# Tuning a nanobody against a nucleotidyl transferase domain

The target is a polymerase nucleotidyl transferase domain-containing protein from the Bacteroidota/Chlorobiota group. The site combines helices, strands and loops, including both ends of the chain shown.

Target sequence: MNSKEKHIIALIKSKIQGKNPEADIILFGSHARGNANNDSDWDILILLKSSDVSRKLEQEYRHELFDVELETGEPISTFVFSKTDWETNHSVTPLYYNISREGIRI

Starting nanobody: EVQLVESGGGLVQTGGSLRLSCTASGSTLPFNLDGWYRQVPGTQYELVAGITVFGSTKYEDSVKGRFTISRDNAKNTLYLQMNSLKPEDTGMYYCAGRVVGVPGLSWGQGTQVTVSS

Co-folded model of the target and the binder:
């Protein structure tokens, strides 16, 4: 992993932790697996302690990571859920399965 | 590069207990300690106990109720508490994890568990 990639991870972590220090930030997809190419997105799952994650709250987190995208030129795909909802209502989805196998907390 | 070091193996009587530890060191990159695998003589490697990035656990059927996996992210350490040990549990136990940007699993050297009758 090169210095640019380390910098992107640090920026993502800083932006989200600055907004919510209790948020879980999980990298998944090709950048986590080590087989990303120049066109690959940075796939980021954010799990919040809140019992409810409104569409407005979700968009606030997307905007934080859009700022990282603009600064770095790297595309970022952002997924935001409450941790409780993620574990109870999404555990049967392909997305949950894929992240459970490859996700890495940053 | 990450180094995984297992410890806590040894010789124990049937019905005894052991606690395996796996400590990760040497990486400045994010990583996840995924689980414990074993190779019982004459068999393939098998997952004994896993813990996802979300903290959900999974156990091989023959160890359910006897083994407990846990992870201490602050100490970069993965544990396997093995209770009510049987001769069938004899084997080499390996810790495995994943490092951001590194394809595949990273493995430790293993720790031997021997359960005498």
């Amino acid at each position: 992993m090169n210095s640019k990639e380390k910098h992107i991870i640090a920026l993502i972590k800083s932006k989200i932790q600055g907004k919510n220090p209790e948020a879980d930030i999980i990298l998944f997809g090709s950048h986590a697996r080590g087989n990303a190419n120049n066109d690959s997105d940075w796939d980021i799952l954010i799990l919040l302690k809140s019992s409810d994650v409104s569409r407005k709250l979700e968009q606030e987190y997307r905007h934080e990571l859009f700022d990282v995208e603009l600064e770095t030129g790297e595309p970022i795909s952002t997924f935001v859920f409450s941790k409780t909802d993620w574990e109870t209502n999404h555990s049967v989805t392909p997305l949950y399965y894929n992240i459970s196998r490859e996700g890495i907390r940053i | 590069e990450v180094q995984l070091v297992e410890s806590g193996g040894g010789l124990v009587q049937t019905g005894g207990s052991l606690r395996l530890s796996c400590t990760a060191s040497g990486s400045t990159l994010p990583f996840n300690l995924d689980g414990w695998y074993r190779q019982v003589p004459g068999t393939q490697y098998e997952l004994v106990a896993g813990i996802t990035v979300f903290g959900s656990t999974k156990y091989e059927d023959s160890v359910k109720g006897r083994f407990t996996i846990s992870r201490d992210n602050a100490k970069n350490t993965l544990y396997l508490q093995m209770n009510s040990l049987k001769p069938e549990d004899t084997g080499m136990y390996y810790c495995a994890g994943r490092v951001v940007g590194v394809p595949g699993l990273s493995w430790g050297q293993g720790t031997q568990v021997t359960v005498s009758s």

Residues are numbered sequentially along each chain, not by an antibody scheme. All structures and binding changes here are computed, and none has been checked by measurement.

The nanobody uses all three complementarity-determining regions (CDRs). CDR1 lies near target M1, K6 and I106, CDR2 meets a largely hydrophobic patch around target W86 and Y96, and CDR3 reaches target H31 to G34 and R101 to I104. Each step makes substitutions in the parent, the best nanobody so far, and is compared with it.

## Step 1: F54A and P103R

In CDR2, F54 nestles among target I26, L45, L47, W86, Y96, I99 and S100. In CDR3, P103 rests against target G34. Modeled together, F54A and P103R appear to impair binding severely.

The variant cannot be placed reliably on the target. Losing the aromatic ring is a plausible cause, though the arginine may contribute. The parent stays.

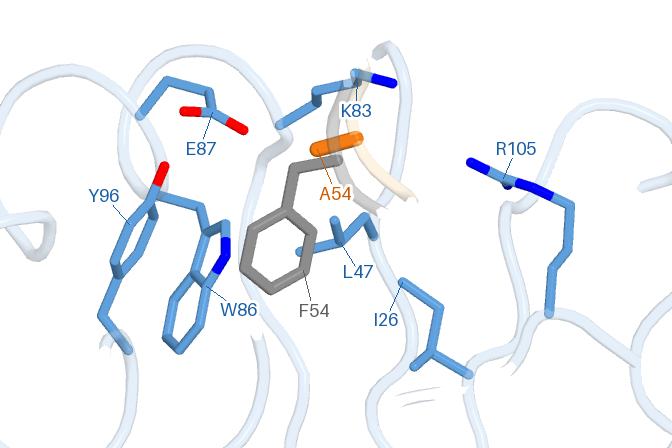
F54A, overlaid on the parent's pose near target I26, L47, W86 and Y96, with the old side chain gray, the new one orange and the target blue. Each close-up shows one of several predicted models, with close polar atoms joined by dashes; the text counts only contacts that most of the models share.

## Step 2: T52V and G101D

T52 in CDR2 touches target S100, while G101 in CDR3 makes backbone hydrogen bonds with target H31 and A32. The predicted outcome of T52V and G101D is little change in engagement.

V52 keeps its contact. D101 hydrogen-bonds to target H31 but loses the A32 bond and brings a negative charge near target E5. Gains and costs may cancel, and neither substitution is kept.

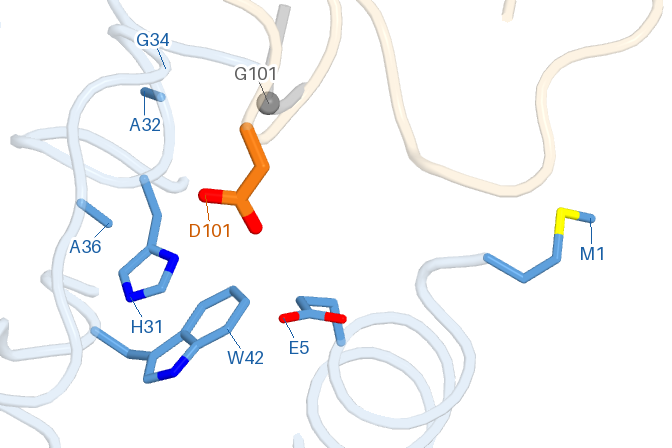
G101D beside target E5, H31 and A32.

## Step 3: N32Q

N32 in CDR1 only grazes target G103 and I104. Introducing N32Q is expected to leave binding about the same.

The longer amide leans on target I104 and hydrogen-bonds to the R105 backbone. However, nanobody L29 and V100 lose target M1, and V53 loses I104, perhaps offsetting the gain. The parent is unchanged.

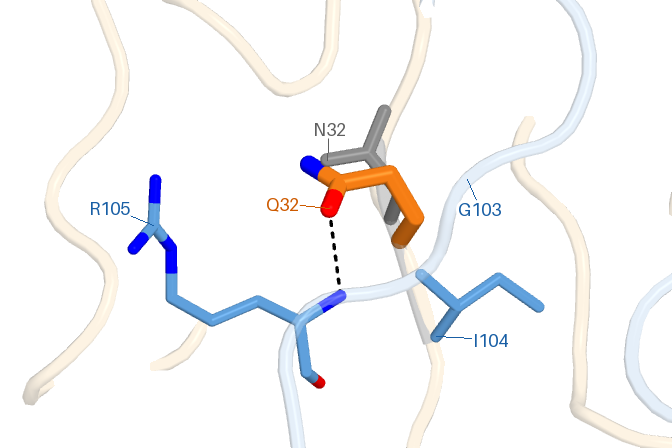
N32Q beside target G103, I104 and R105.

## Step 4: F31V and T52R

F31 in CDR1 brushes target I104, and T52 touches target S100. In the model, F31V and T52R appear to leave binding largely unaffected.

V31 remains peripheral. R52 lies against target R101, where like charges may cancel any benefit from packing. Neither is retained.

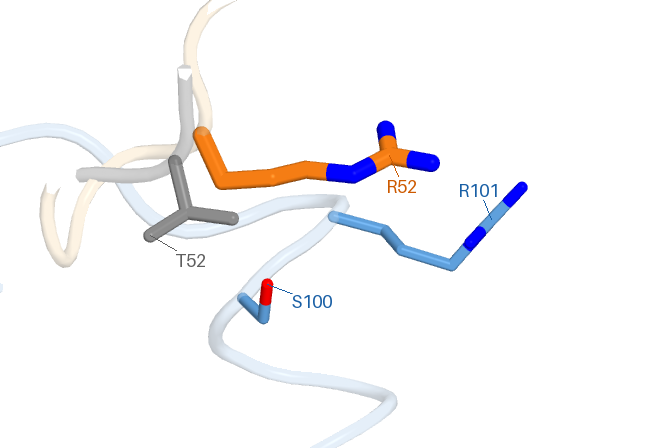
T52R near target S100 and R101.

## Step 5: F54L and V99T

F54 fills the hydrophobic patch, whereas V99 in CDR3 hardly meets target A32 and I104. The computed outcome of F54L and V99T is a large loss.

L54 holds target I26, L47 and W86 but gives up L45, Y96, I99 and S100, while T99 stays marginal. Incomplete filling is the likelier explanation, although the substitutions are not separated. The parent stays.

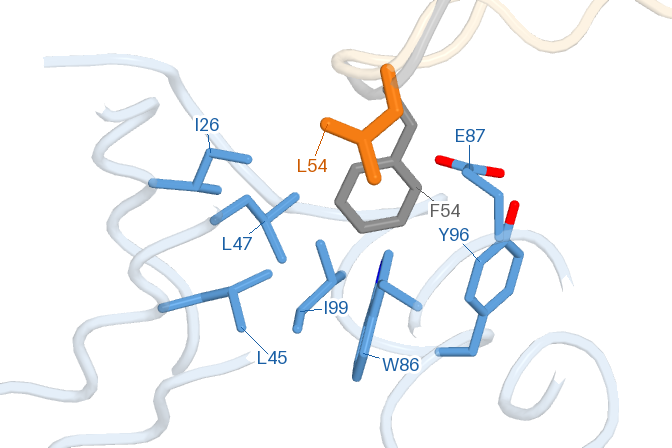
F54L among target I26, L47, W86 and Y96.

## Step 6: L29D and N32Q

L29 in CDR1 lies against target M1 and K6, and N32 skims target G103 and I104. Introducing L29D with N32Q is predicted to raise binding.

D29 keeps touching target M1, hydrogen-bonds to its backbone and forms a salt bridge with K6. Q32 rests on target I104. Because N32Q alone changed little, the new charge pair probably drives the gain, possibly with help from the glutamine. This variant becomes the parent.

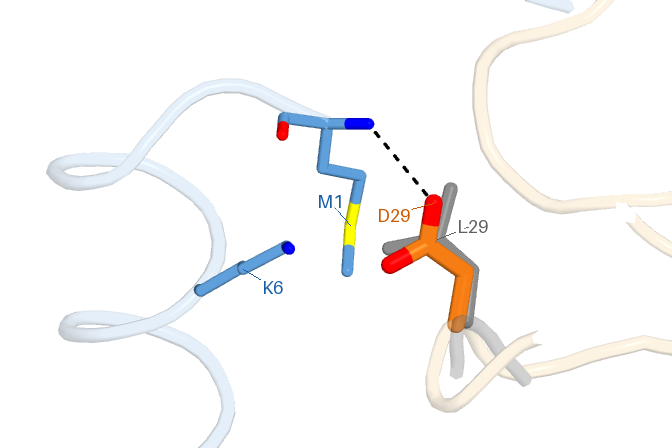
L29D beside target M1 and K6.

## Step 7: V53M and R98Q

V53 in CDR2 contacts target I26, G103 and I104. R98 in CDR3 hydrogen-bonds to the backbone of target E102 and G103 and lies against E102 and I104. When modeled, V53M and R98Q appear to weaken binding sharply.

M53 adds a backbone bond with target S100, but neighboring F54 loses target L45 and L47. Q98 bonds to the target R101 backbone in place of E102 and G103. Disturbed packing, the loss of arginine's hydrogen bonds, or both could be responsible. The pair is dropped.

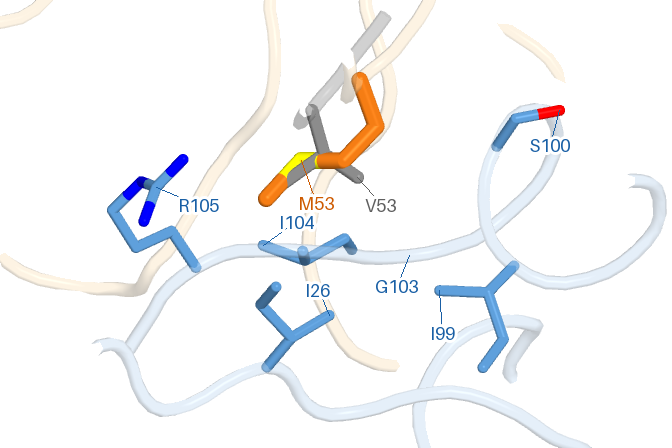
V53M near target I26, S100, G103 and R105.

## Step 8: D29Y

D29 contacts target M1 and pairs with the charge of K6. The predicted outcome of D29Y is a steep loss of engagement.

Tyrosine touches both residues and hydrogen-bonds to K6, but the salt bridge and the M1 backbone bond disappear. Together with the original leucine, this suggests that negative charge matters more here than bulk. D29 stays.

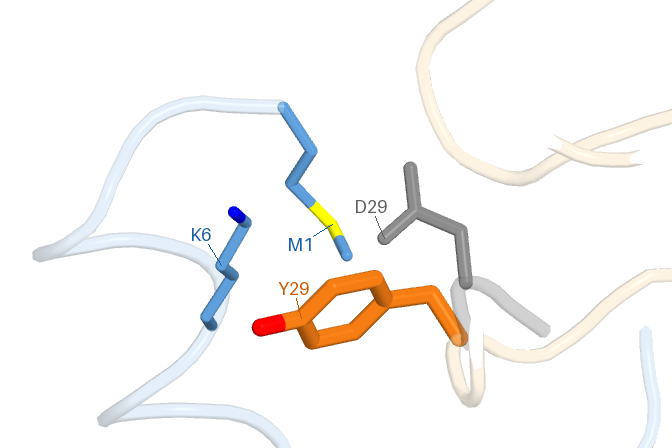
D29Y beside target M1 and K6.

## Step 9: F54M

F54 spans the patch from target L45 and L47 to Y96 and I99. Introducing F54M is expected to lower binding.

Methionine touches target E87, Y96, I99 and S100 but leaves I26, L45, L47 and W86. A flexible chain apparently cannot cover the same surface as the flat ring, so F54 remains.

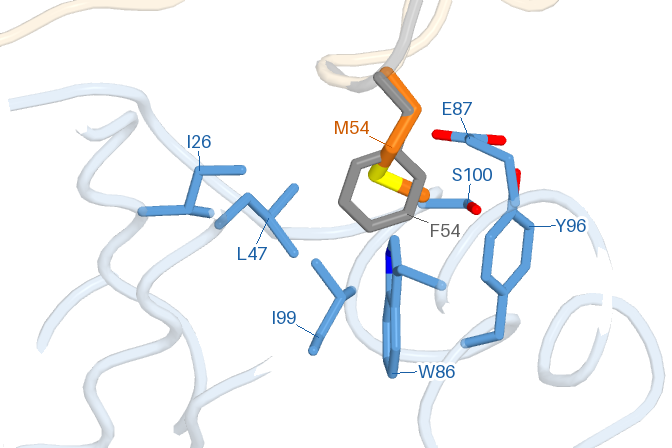
F54M among target W86, E87, Y96 and I99.

## Step 10: F54I and V99F

F54 sits deep in the interface, with V99 at its fringe near target A32 and I104. Modeling F54I and V99F suggests greatly impaired binding.

I54 keeps only target Y96, and F99 gains no real contact. The short, branched isoleucine probably leaves the patch underfilled, though F99 could add to the loss. Both are discarded.

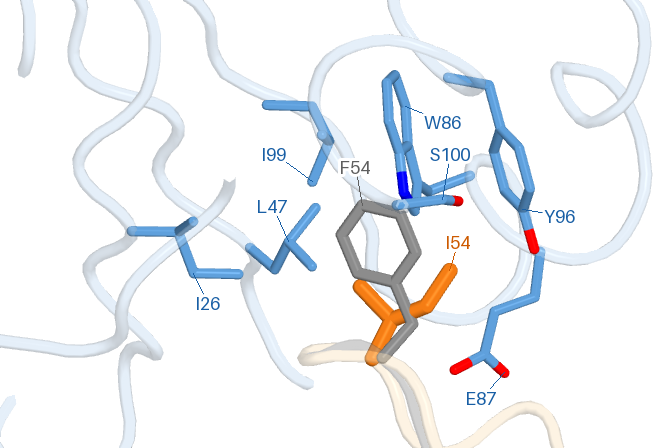
F54I near target L47, W86 and Y96.

## Step 11: F54E and S56Y

F54 occupies the hydrophobic patch, and nearby S56 in CDR2 lightly touches target E87 and Y96. The computed outcome of F54E and S56Y is a major loss.

No dependable binding arrangement emerges. Burying a carboxylate among nonpolar side chains is likely costly, and the tyrosine's own effect is unknown. The parent stays.

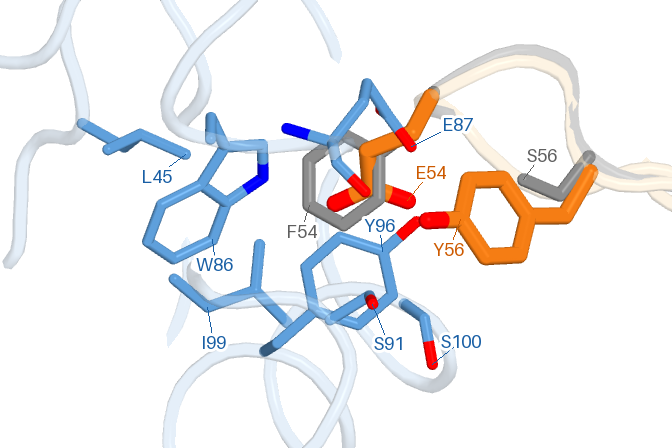
F54E and S56Y overlaid on the parent's pose near target W86, E87 and Y96.

## Step 12: V100L and V102L

In CDR3, V100 contacts target M1, L27 and I104, while V102 skims target A32, R33 and G34. Introducing V100L and V102L is predicted to reduce binding.

L100 adds target A32, and L102 remains peripheral. Meanwhile nanobody G101 loses its backbone bond with target H31, and P103 leaves target G34. The extra bulk may displace the loop. Both valines are kept.

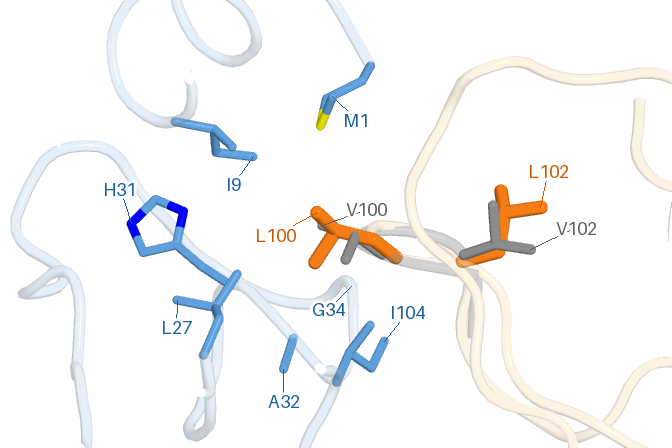
V100L and V102L near target M1, L27, H31, A32 and I104.

## Step 13: V99K

V99 has only glancing contact with target A32 and I104. In the model, V99K appears to enhance binding.

The lysine is just as marginal. Nanobody V100 gains target I9, but D29 and R98 each lose a hydrogen bond to the target backbone, and P103 loses target G34. These contacts do not explain the improvement. The variant becomes the parent.

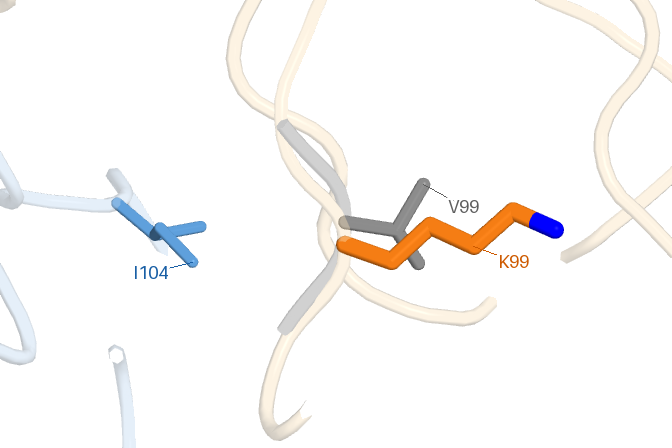
V99K near target I104.

## Step 14: F54G and S56K

F54 lies against target W86, Y96 and their neighbors, and S56 just reaches target E87 and Y96. The predicted outcome of F54G and S56K is much poorer engagement.

The model finds no convincing placement. Glycine leaves nothing to fill the patch, a likely cause, though the lysine cannot be judged separately. Neither is carried forward.

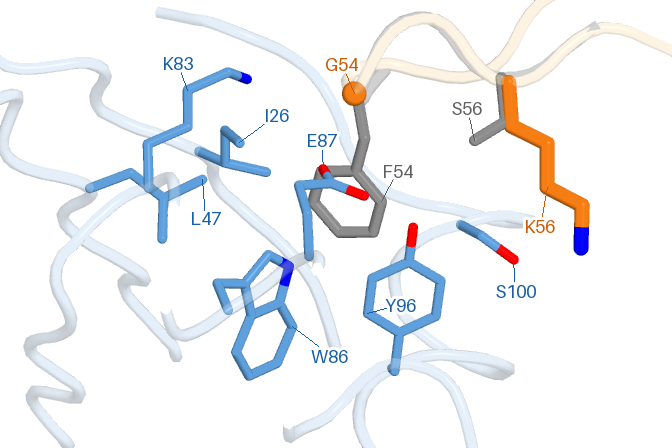
F54G and S56K overlaid on the parent's pose near target L47, W86, E87 and Y96.

## Step 15: S56H and G101S

S56 makes scant contact with target E87 and Y96, and G101 bonds to the backbone of target H31 and A32. Introducing S56H and G101S is expected to strengthen binding.

H56 hydrogen-bonds to target E87 and Y96. S101 loses the A32 bond but keeps H31 and bonds to target E5, without the repulsion aspartate brought. Nanobody R98 trades the target R101 backbone for that of E102, and P103 regains target G34. Either new polar side chain may help, and both enter the parent.

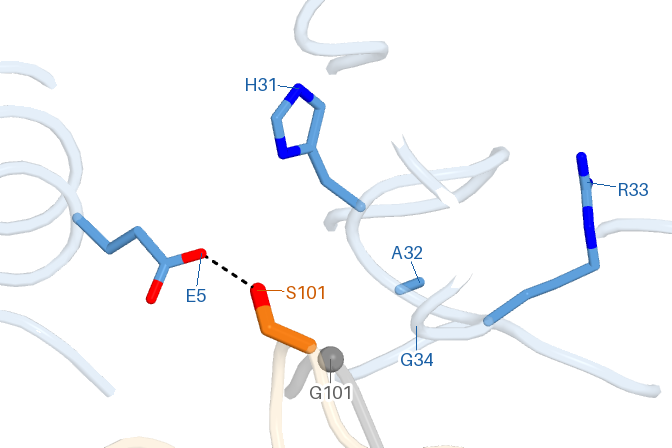
G101S beside target E5, H31 and A32.

## Step 16: F31W and K99Y

F31 grazes target I104, and K99 grazes target A32 and I104. Modeled together, F31W and K99Y appear to impair binding heavily.

W31 remains peripheral and Y99 hydrogen-bonds to the target M1 backbone, but nanobody P30 loses target M1 and I9. The larger rings may shift CDR1, or losing the lysine may matter. The parent stays.

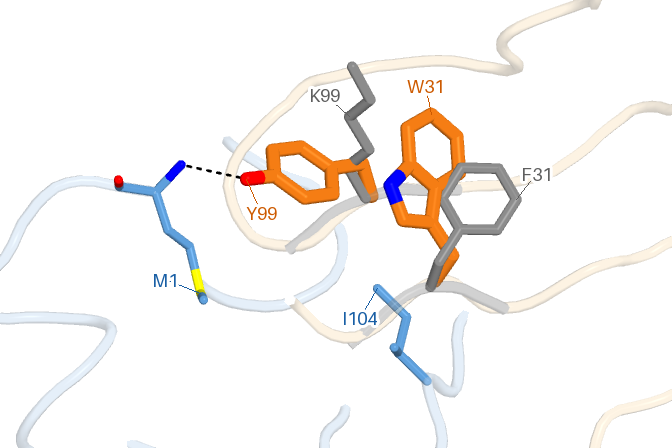
K99Y and F31W near target M1 and I104.

## The resulting nanobody

The best design carries L29D, N32Q, S56H, V99K and G101S. It is predicted to bind far better than the starting nanobody, with a confidently modeled interface.

Final sequence: EVQLVESGGGLVQTGGSLRLSCTASGSTDPFQLDGWYRQVPGTQYELVAGITVFGHTKYEDSVKGRFTISRDNAKNTLYLQMNSLKPEDTGMYYCAGRKVSVPGLSWGQGTQVTVSS

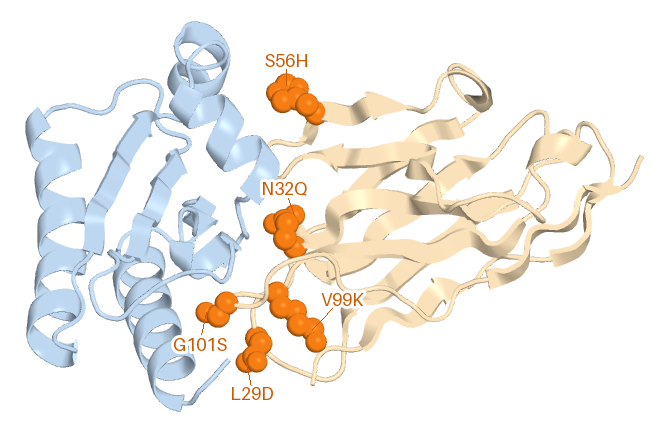
The final complex, with the target pale blue, the nanobody pale orange and side chains that differ from the start as orange spheres.

## What this target wants from a binder

The predictions favor a hydrophobic anchor surrounded by well-matched polar contacts. Nanobody F54 is that anchor, spanning target I26, L45, L47, W86, Y96 and I99. Every variant that replaces it fares worse, even with another hydrophobic residue.

Around it, the models favor an acidic residue at nanobody position 29 facing target K6, and R98 bonding to the backbone of target E102 and G103. H56, facing target E87 and Y96, and S101, facing target E5, are supported as a pair. Lysine is favored at position 99 for unclear reasons, while Q32 is about neutral alone.

The predictions also support keeping compact valines at nanobody positions 53 and 100, although these were changed only in combinations. Like charges near target E5 or R101 show no benefit. Above all, avoid removing the ring at position 54, neutralizing position 29, or adding bulk that costs neighboring residues their contacts.